The target was the MTTase N-terminal domain of tRNA-2-methylthio-N(6)-dimethylallyladenosine synthase from Chlorobium phaeobacteroides: KKVYIRTFGCQMNQADTEIITALLQDEGYVMTGSEERADLVILNTCAVRENAVEKILHTLDHMKGKRRSRPGLLVGVIGCVPQYYREKMFGMADGIDFLAGPDTYRQLPAMIANAGQ

The starting design was a minibinder of 83 residues: SSPVEQILEEAIRRLSPEERRGIAGTVRRWRRELEARWPRYSRLIRELRRDGRLRLADRVERRMMERFIQGLILRVREAKRRQ

A model of the two together, with the target as the first chain:
């Protein structure tokens, strides 16, 4: 299974991407630089600000068209935005299959498996 | 010394003498951001070790420290390019 991670924000947020990458590779996932080839797209969010939230929502909306031709594609949101909004994010946007803040990164492989059922 | 201090010391060590000039404010902001984040990373690493996943814990720690080292270096170099 191929994973594409898009990291929003500064170099500080790249640490979470490195963590997620290590966790997923340990479970047999392969990282890809191509969103089009990915079975899983993860949006790694930086800060809880209105413009950062708008960028995530715009990205999710852009992906809705691509998901029609790729019904098996999973999309997750990780980082500070889902940490702040939690379950409310599901009401803010369509097309989110799972959420993980830093306190739940260890559970991410299980979240992905559950979302793919 | 603490992991945060190790990251800062190593990043500064990799900079040239010219790059080290006038960076106190940049280093201080990076330290604050890193200190705010570090407890959750430390907890994750401890939990991985408690679960017996020692190689994974070491990989996570190593990748994370290197990312923060490179992040400070890049922030310093970008600021210098604007001067």
């Amino acid at each position: 299974k191929k994973v594409y991670i898009r990291t929003f924000g500064c170099q500080m947020n790249q640490a979470d991407t490195e963590i997620i990458t290590a966790l997923l590779q340990d479970e047999g996932y392969v990282m890809t630089g191509s969103e089009e080839r990915a079975d899983l797209v993860i949006l790694n969010t930086c800060a809880v600000r209105e413009n950062a939230v708008e960028k995530i929502l715009h990205t999710l909306d852009h992906m809705k068209g691509k998901r029609r031709s790729r019904p098996g594609l999973l999309v997750g949101v990780i980082g500070c935005v889902p940490q702040y909004y939690r379950e409310k994010m599901f009401g803010m946007a369509d097309g989110i299959d799972f959420l993980a803040g830093p306190d739940t990164y260890r559970q991410l492989p299980a979240m992905i498996a559950n979302a793919g059922q | 010394s603490s992991p945060v201090e190790q990251i800062l010391e190593e990043a500064i060590r990799r900079l040239s003498p010219e790059e080290r000039r006038g960076i106190a404010g940049t280093v201080r902001r990076w330290r604050r951001e890193l200190e705010a984040r570090w407890p959750r990373y430390s907890r994750l690493i401890r939990e991985l070790r408690r679960d017996g996943r020692l190689r994974l814990a070491d990989r996570v720690e190593r990748r994370m420290m290197e990312r923060f080292i490179q992040g400070l270096i890049l922030r310093v170099r970008e600021a210098k390019r604007r001067q």

The site lay mostly along a helical stretch of the target, where M12, A15, I19, A22 and L23 formed a nonpolar strip bordered by the acidic D16, E18, D26 and E27. The target's P102, D103 and R106 made up one flank. The binder faced this surface with its second and third helices and the loop between them.

All the structures here were predicted by computer, and every outcome was calculated from the modelled interface rather than measured. Each mutant was made from, and compared with, the best design so far, which we will call the template.

We began with R to Q at position 50, in the binder's second helix, and the predicted effect was neutral. The arginine had sat close to the target's R106, one positive charge beside another, while glutamine made no lasting contact. Elsewhere, the binder's L74 picked up the target's Q11. Removing a likely repulsion brought no net benefit, so the starting design remained the template.

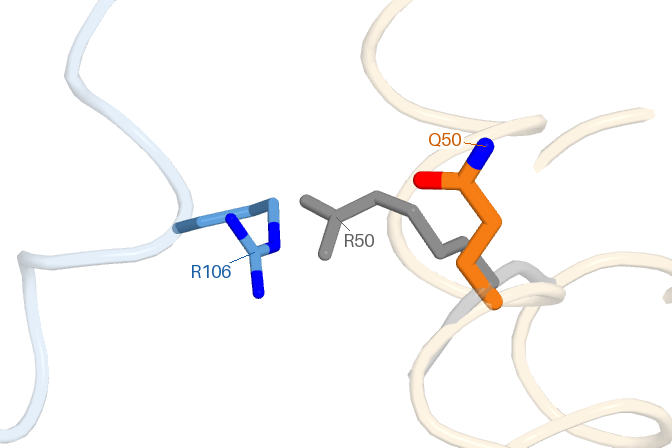
R to Q at binder position 50 near the target's R106, with the old side chain in gray, the new one in orange and target residues in blue. In every panel, a dashed line is a polar contact in that particular model; the text follows the consensus of the predictions, so the two can differ.

With L to R at position 56, in the third helix, the mutant came out far behind in the prediction. Leucine had rested against the target's A22, L23 and D26, and with arginine the binder could not be placed reliably. A long, charged side chain probably fitted poorly at this end of the nonpolar strip, even with an acid nearby.

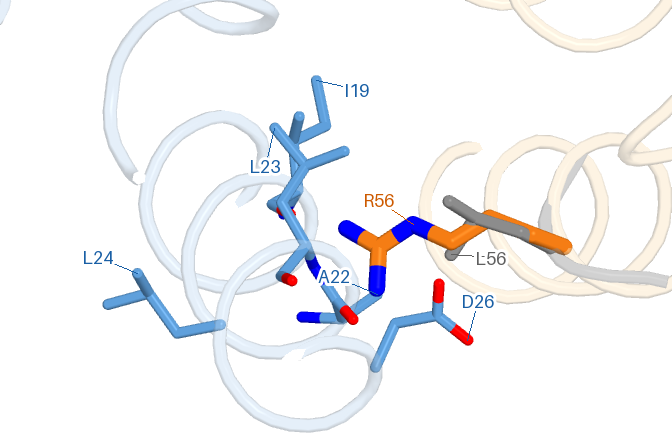
L to R at position 56, laid onto the template's pose, with the target's I19, A22, L23, L24 and D26.

Further along that helix, R to D at position 63 was expected to reduce affinity greatly. Arginine had formed a salt bridge with the target's E18, touched its A22 and hydrogen-bonded to its Q25. The mutant had no dependable binding arrangement. In this template, giving up those contacts and setting an acid near E18 may have been more than the interface could absorb.

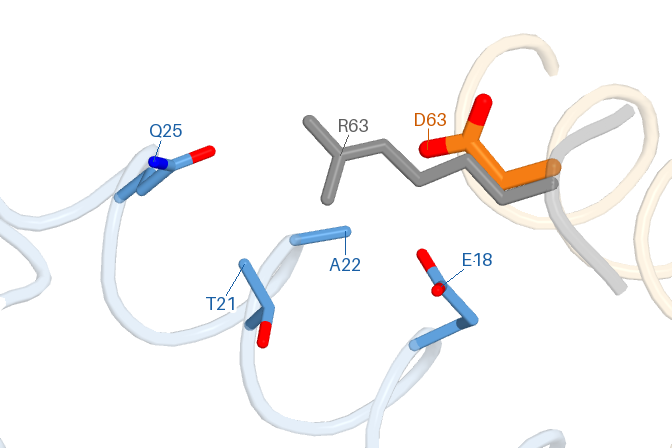
R to D at position 63, with the target's E18, T21, A22 and Q25.

For D to Q at position 51, near the end of the second helix, the predicted effect was strongly negative. Aspartate had paired with the target's R106, a salt bridge that neutral glutamine cannot make. That loss was a plausible cause, although the mutant complex was too uncertain to inspect.

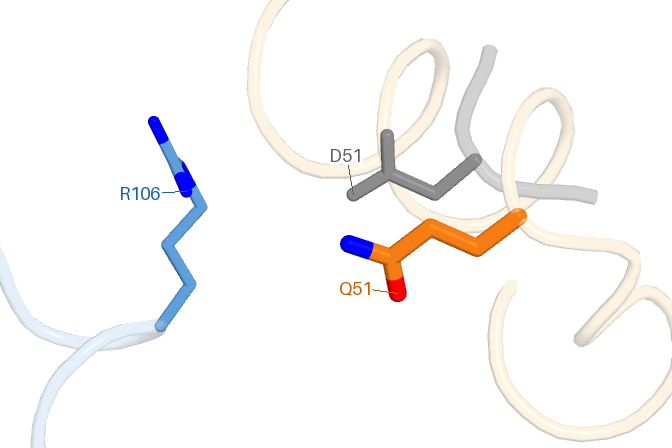
D to Q at position 51, beside the target's R106.

Next came R to A at position 40, in the second helix, which came out ahead in the prediction. Both side chains lay against the target's P102, so that contact did not require a long residue. The binder's L34 now reached the target's M12, while its L44 drew away from the target's I19. Trimming a bulky, charged side chain may have let the helix settle more comfortably. This mutant became the template.

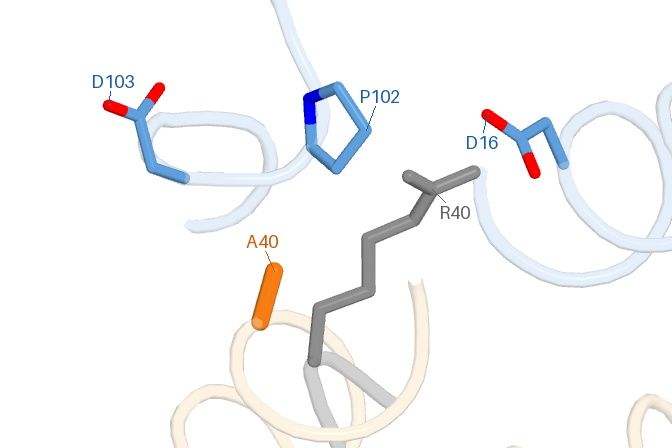
R to A at position 40, with the target's D16, P102 and D103.

A to G at position 24 left the prediction essentially unchanged. Neither residue, early in the second helix, kept any contact with the target, though the binder's L56 gained one with the target's L23. Glycine generally makes a helix less stable, but no such cost showed here. Alanine stayed.

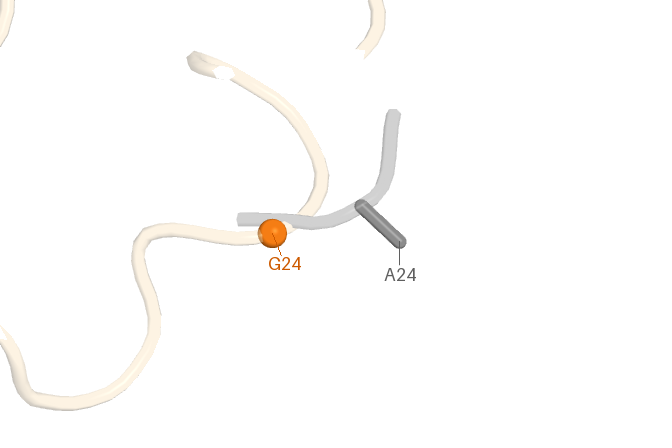
A to G at position 24, with no target residue near enough to draw.

In the loop, R to M at position 53 came out level with the template in the prediction. Arginine had made salt bridges to the target's D26 and E27, whereas methionine only grazed its D26 and R106. The bridge from the binder's R59 to D26 went too, and the binder's L44 met the target's Y105. Perhaps these charge pairs were worth little, or the new packing compensated. The template kept its arginine.

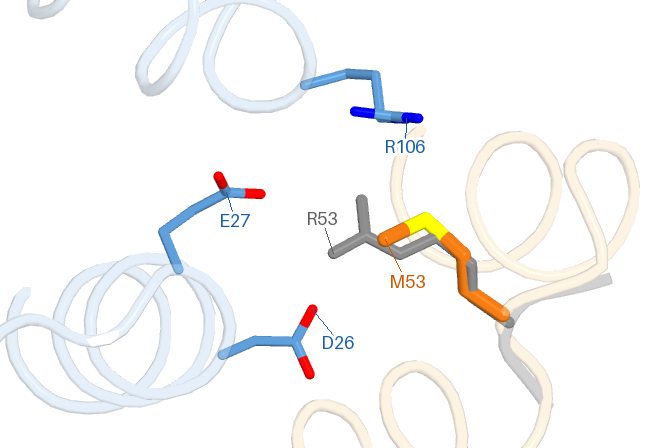
R to M at position 53, with the target's D26, E27 and R106.

The substitution of F to L at position 68, in the third helix, was expected to enhance affinity. Phenylalanine had covered the target's M12 and A15, and leucine touched only A15. Meanwhile the binder's E33 came against M12, and its L56 lost the target's A22. The contacts gave no clear explanation, but a smaller nonpolar side chain may have suited the space better than a rigid ring. L68 joined A40 in the template.

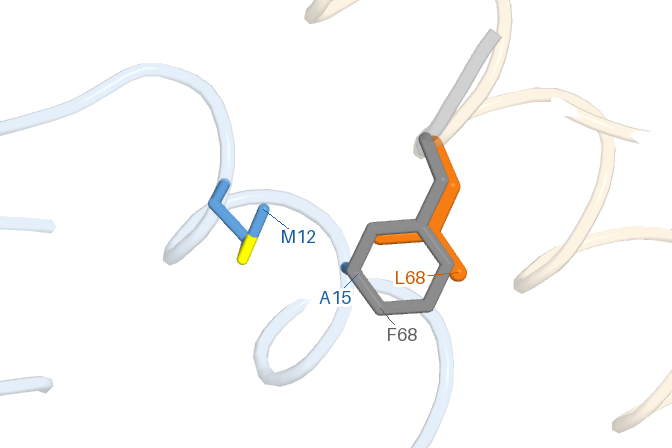
F to L at position 68, facing the target's M12 and A15.

On this updated template, A to G at position 24 was tried again, with no appreciable predicted effect. The position still had no stable partner on the target, and the substitution was not carried forward.

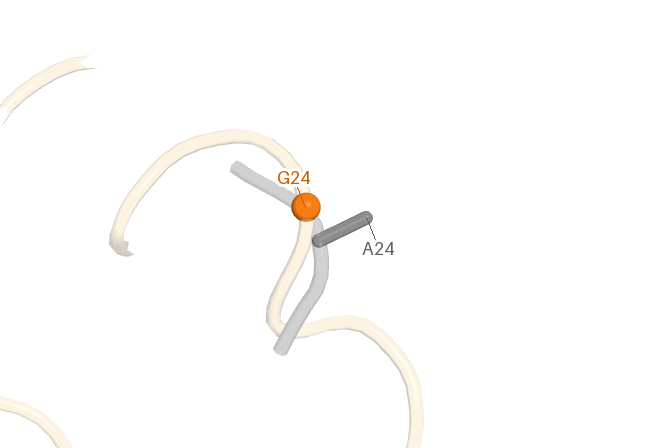
A to G at position 24, where no target residue lies within drawing distance.

E to D at position 33, in the second helix, was expected to leave affinity about where it was. Aspartate kept the negative charge and, although a carbon shorter, still touched the target's M12. Either length seemed adequate, and glutamate remained.

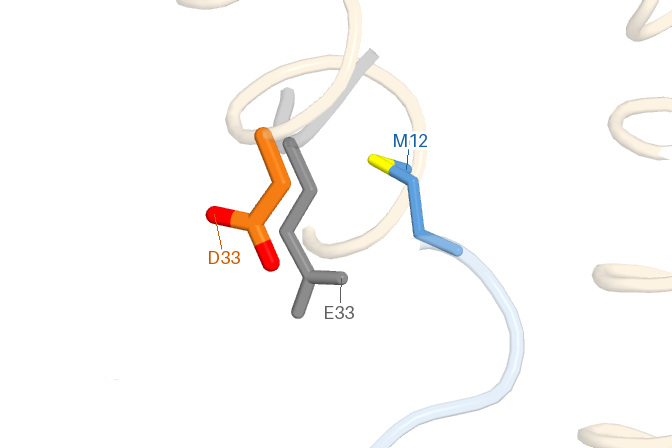
E to D at position 33, next to the target's M12.

One helical turn along, R to S at position 37 had a large negative predicted effect. Arginine had done double duty, lying along the target's M12 and forming a salt bridge with its D16. Serine scarcely reached M12 and had no charge to offer. The binder's Y41 and L68 gained contact with M12 as its E33 lost it, a rearrangement that apparently could not replace the arginine.

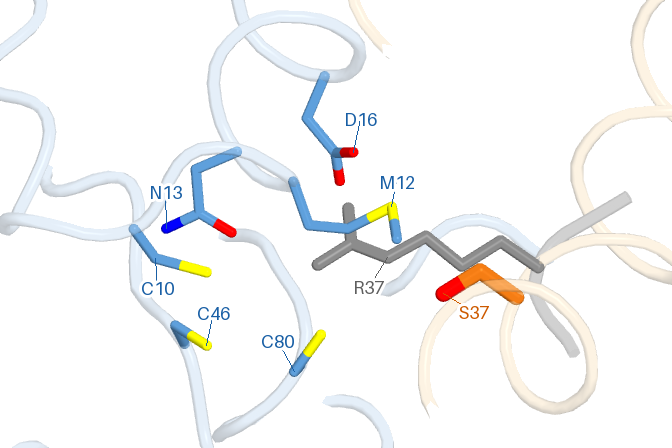
R to S at position 37, with target residues including M12, N13 and D16.

V to L at position 60, in the third helix, came out behind in the prediction. Valine had touched the target's I19, and leucine extended that contact to A22 and L23, while the binder's L74 lost the target's Q11. So a side chain could touch more of the target and still be disfavored. The larger residue may have shifted how the helix lay on the strip.

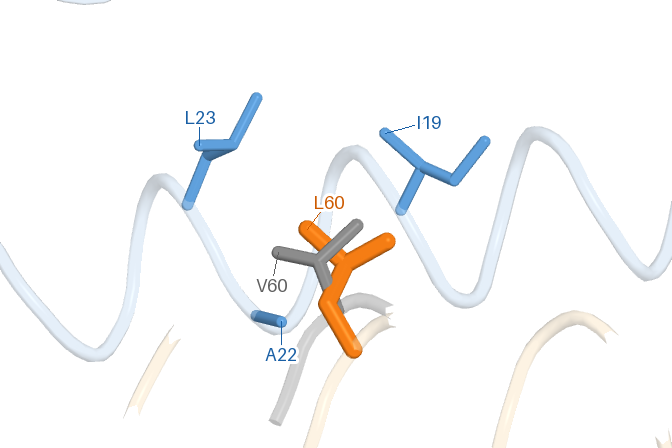
V to L at position 60, over the target's I19, A22 and L23.

We then had R to N at position 37, which was expected to reduce affinity sharply. No trustworthy placement of the binder emerged, so there were no new contacts to read. Asparagine, like serine, is short and uncharged. Together these mutants suggested that the position needed arginine's reach along the target's M12, its charge for the target's D16, or both.

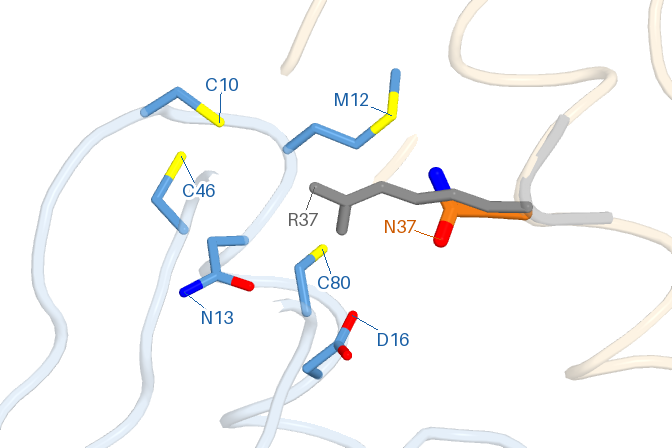
R to N at position 37, laid onto the template's pose, with target residues including M12, N13 and D16.

For W to Y at position 30, in the second helix, the prediction hardly moved. Tryptophan had leaned on the target's Q11 and M12, and tyrosine kept only M12. A smaller aromatic ring against the methionine seemed sufficient, but the template retained tryptophan.

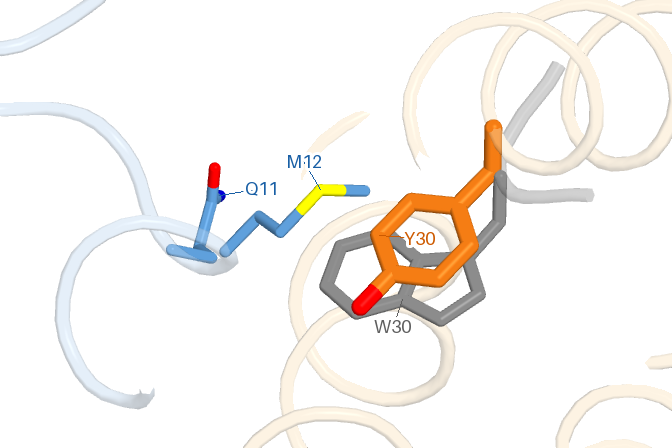
W to Y at position 30, with the target's Q11 and M12.

With R to A at position 67, in the third helix, the predicted effect was positive. Alanine kept the arginine's packing against the target's Q14, A15 and E18, while giving up its salt bridge to E18. The binder's R63 now pressed against E18, its L68 reached the target's M12, and its R75 hydrogen-bonded to the target's Q11. In exchange, R63 lost its hydrogen bond to the target's Q25, and the binder's L74 left Q11. The small side chain plausibly let the helix seat better, outweighing the lost charge pair. A67 went into the template.

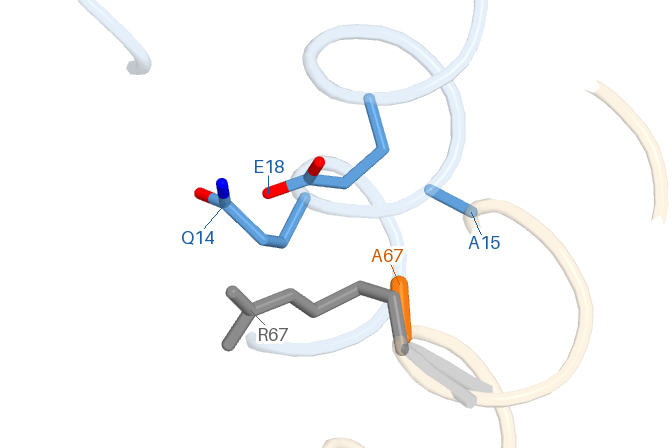
R to A at position 67, against the target's Q14, A15 and E18.

Back in the second helix, L to Y at position 44 fell far behind in the prediction. Leucine had touched the target's R106, and tyrosine added its I19 and Y105, but the binder's L68 came away from the target's M12. The larger ring may have acted as a wedge, gaining neighbors locally while disturbing the wider fit.

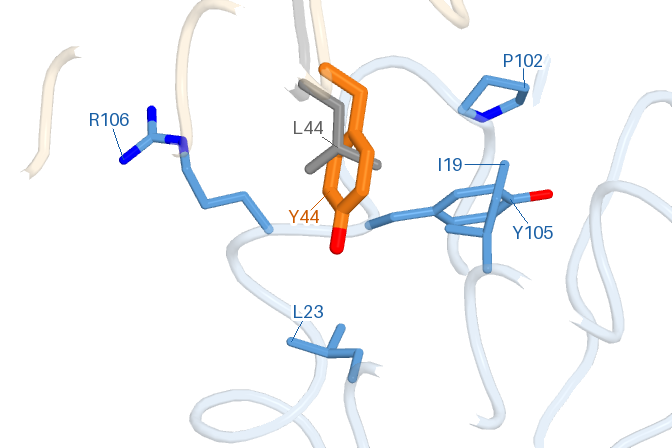
L to Y at position 44, among the target's I19, L23, P102, Y105 and R106.

L to Y at position 68 was expected to reduce affinity. Tyrosine met the target's M12 and A15, just as leucine had. However, the binder's L34, A67 and R75 lost their packing against the target's M12, E18 and Q11, respectively. Both aromatic residues had now trailed leucine here, which suggested that a ring took up too much room.

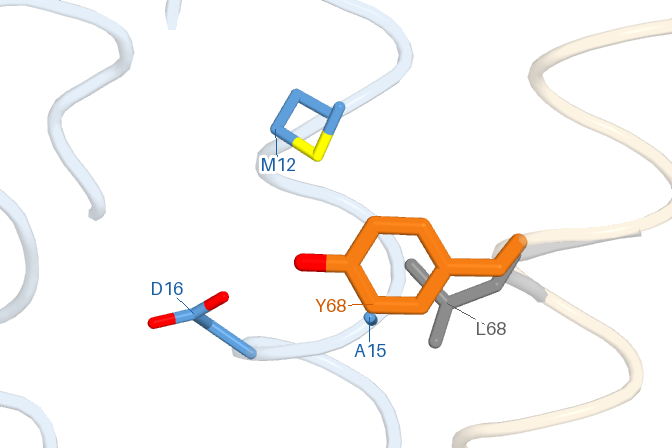
L to Y at position 68, with the target's M12, A15 and D16.

R to D at position 63 returned on the current template, and this time the predicted effect was neutral. Aspartate replaced the packing and salt bridge at the target's E18 with a close pair of like charges. The binder's R59 switched from the target's D26 to its A22 and Q25, and the binder's L56 also met A22. Meanwhile, the binder's R37 lost a hydrogen bond to the target's N13, and its A67 lost touch with E18. The revised interface may have absorbed a change that the starting design could not, perhaps with R59 filling in. Arginine was kept.

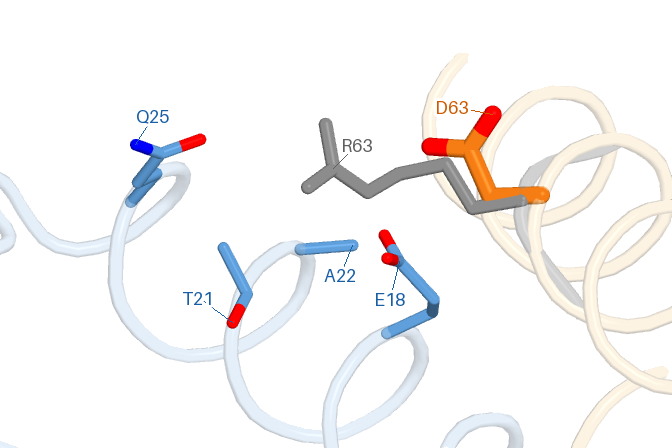
R to D at position 63, near the target's E18, T21, A22 and Q25.

E to D at position 47, in the second helix, came out neither ahead nor behind in the prediction. The shorter acid still touched the target's R106 but no longer formed the salt bridge, and the binder's L44 regained the target's I19. Either the bridge contributed little or that packing offset its loss. The template was unchanged.

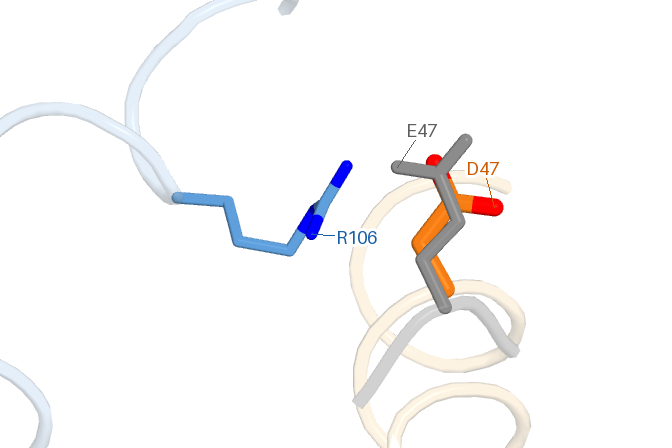
E to D at position 47, beside the target's R106.

The best design overall carried R to A at position 40, R to A at position 67 and F to L at position 68, and it came out far ahead of the start in the prediction, with a confidently modelled interface. Its sequence was: SSPVEQILEEAIRRLSPEERRGIAGTVRRWRRELEARWPAYSRLIRELRRDGRLRLADRVERRMMEALIQGLILRVREAKRRQ

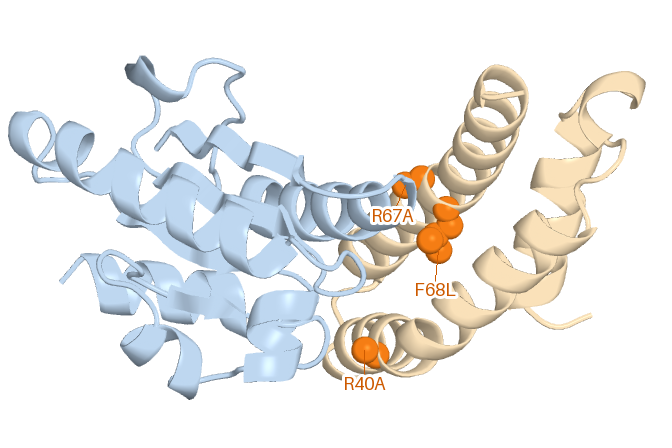
The final complex, with the target in pale blue, the binder in pale orange and the side chains that differ from the start as orange spheres.

So what did this target want from a binder? The predictions favored two helices fitted along its nonpolar strip, with modest side chains facing it: alanine at binder positions 40 and 67, leucine at 44, 56 and 68, and valine at 60. They strongly favored arginine at 37, spanning the target's M12, N13 and D16. The binder's Y41 and M64 lay against the target's I19, with Y41 also hydrogen-bonded to D16, but neither was varied.

The predictions were more permissive at binder positions 24, 30, 33, 47, 50 and 53. Arginine at 63 mattered in the starting design but was replaceable later. Aspartate at 51 also mattered at the start, though it was not among the final contacts. What the predictions advised against was a short, neutral residue at 37, arginine at 56, and extra bulk at 44, 60 or 68, even when the larger side chain touched more of the target.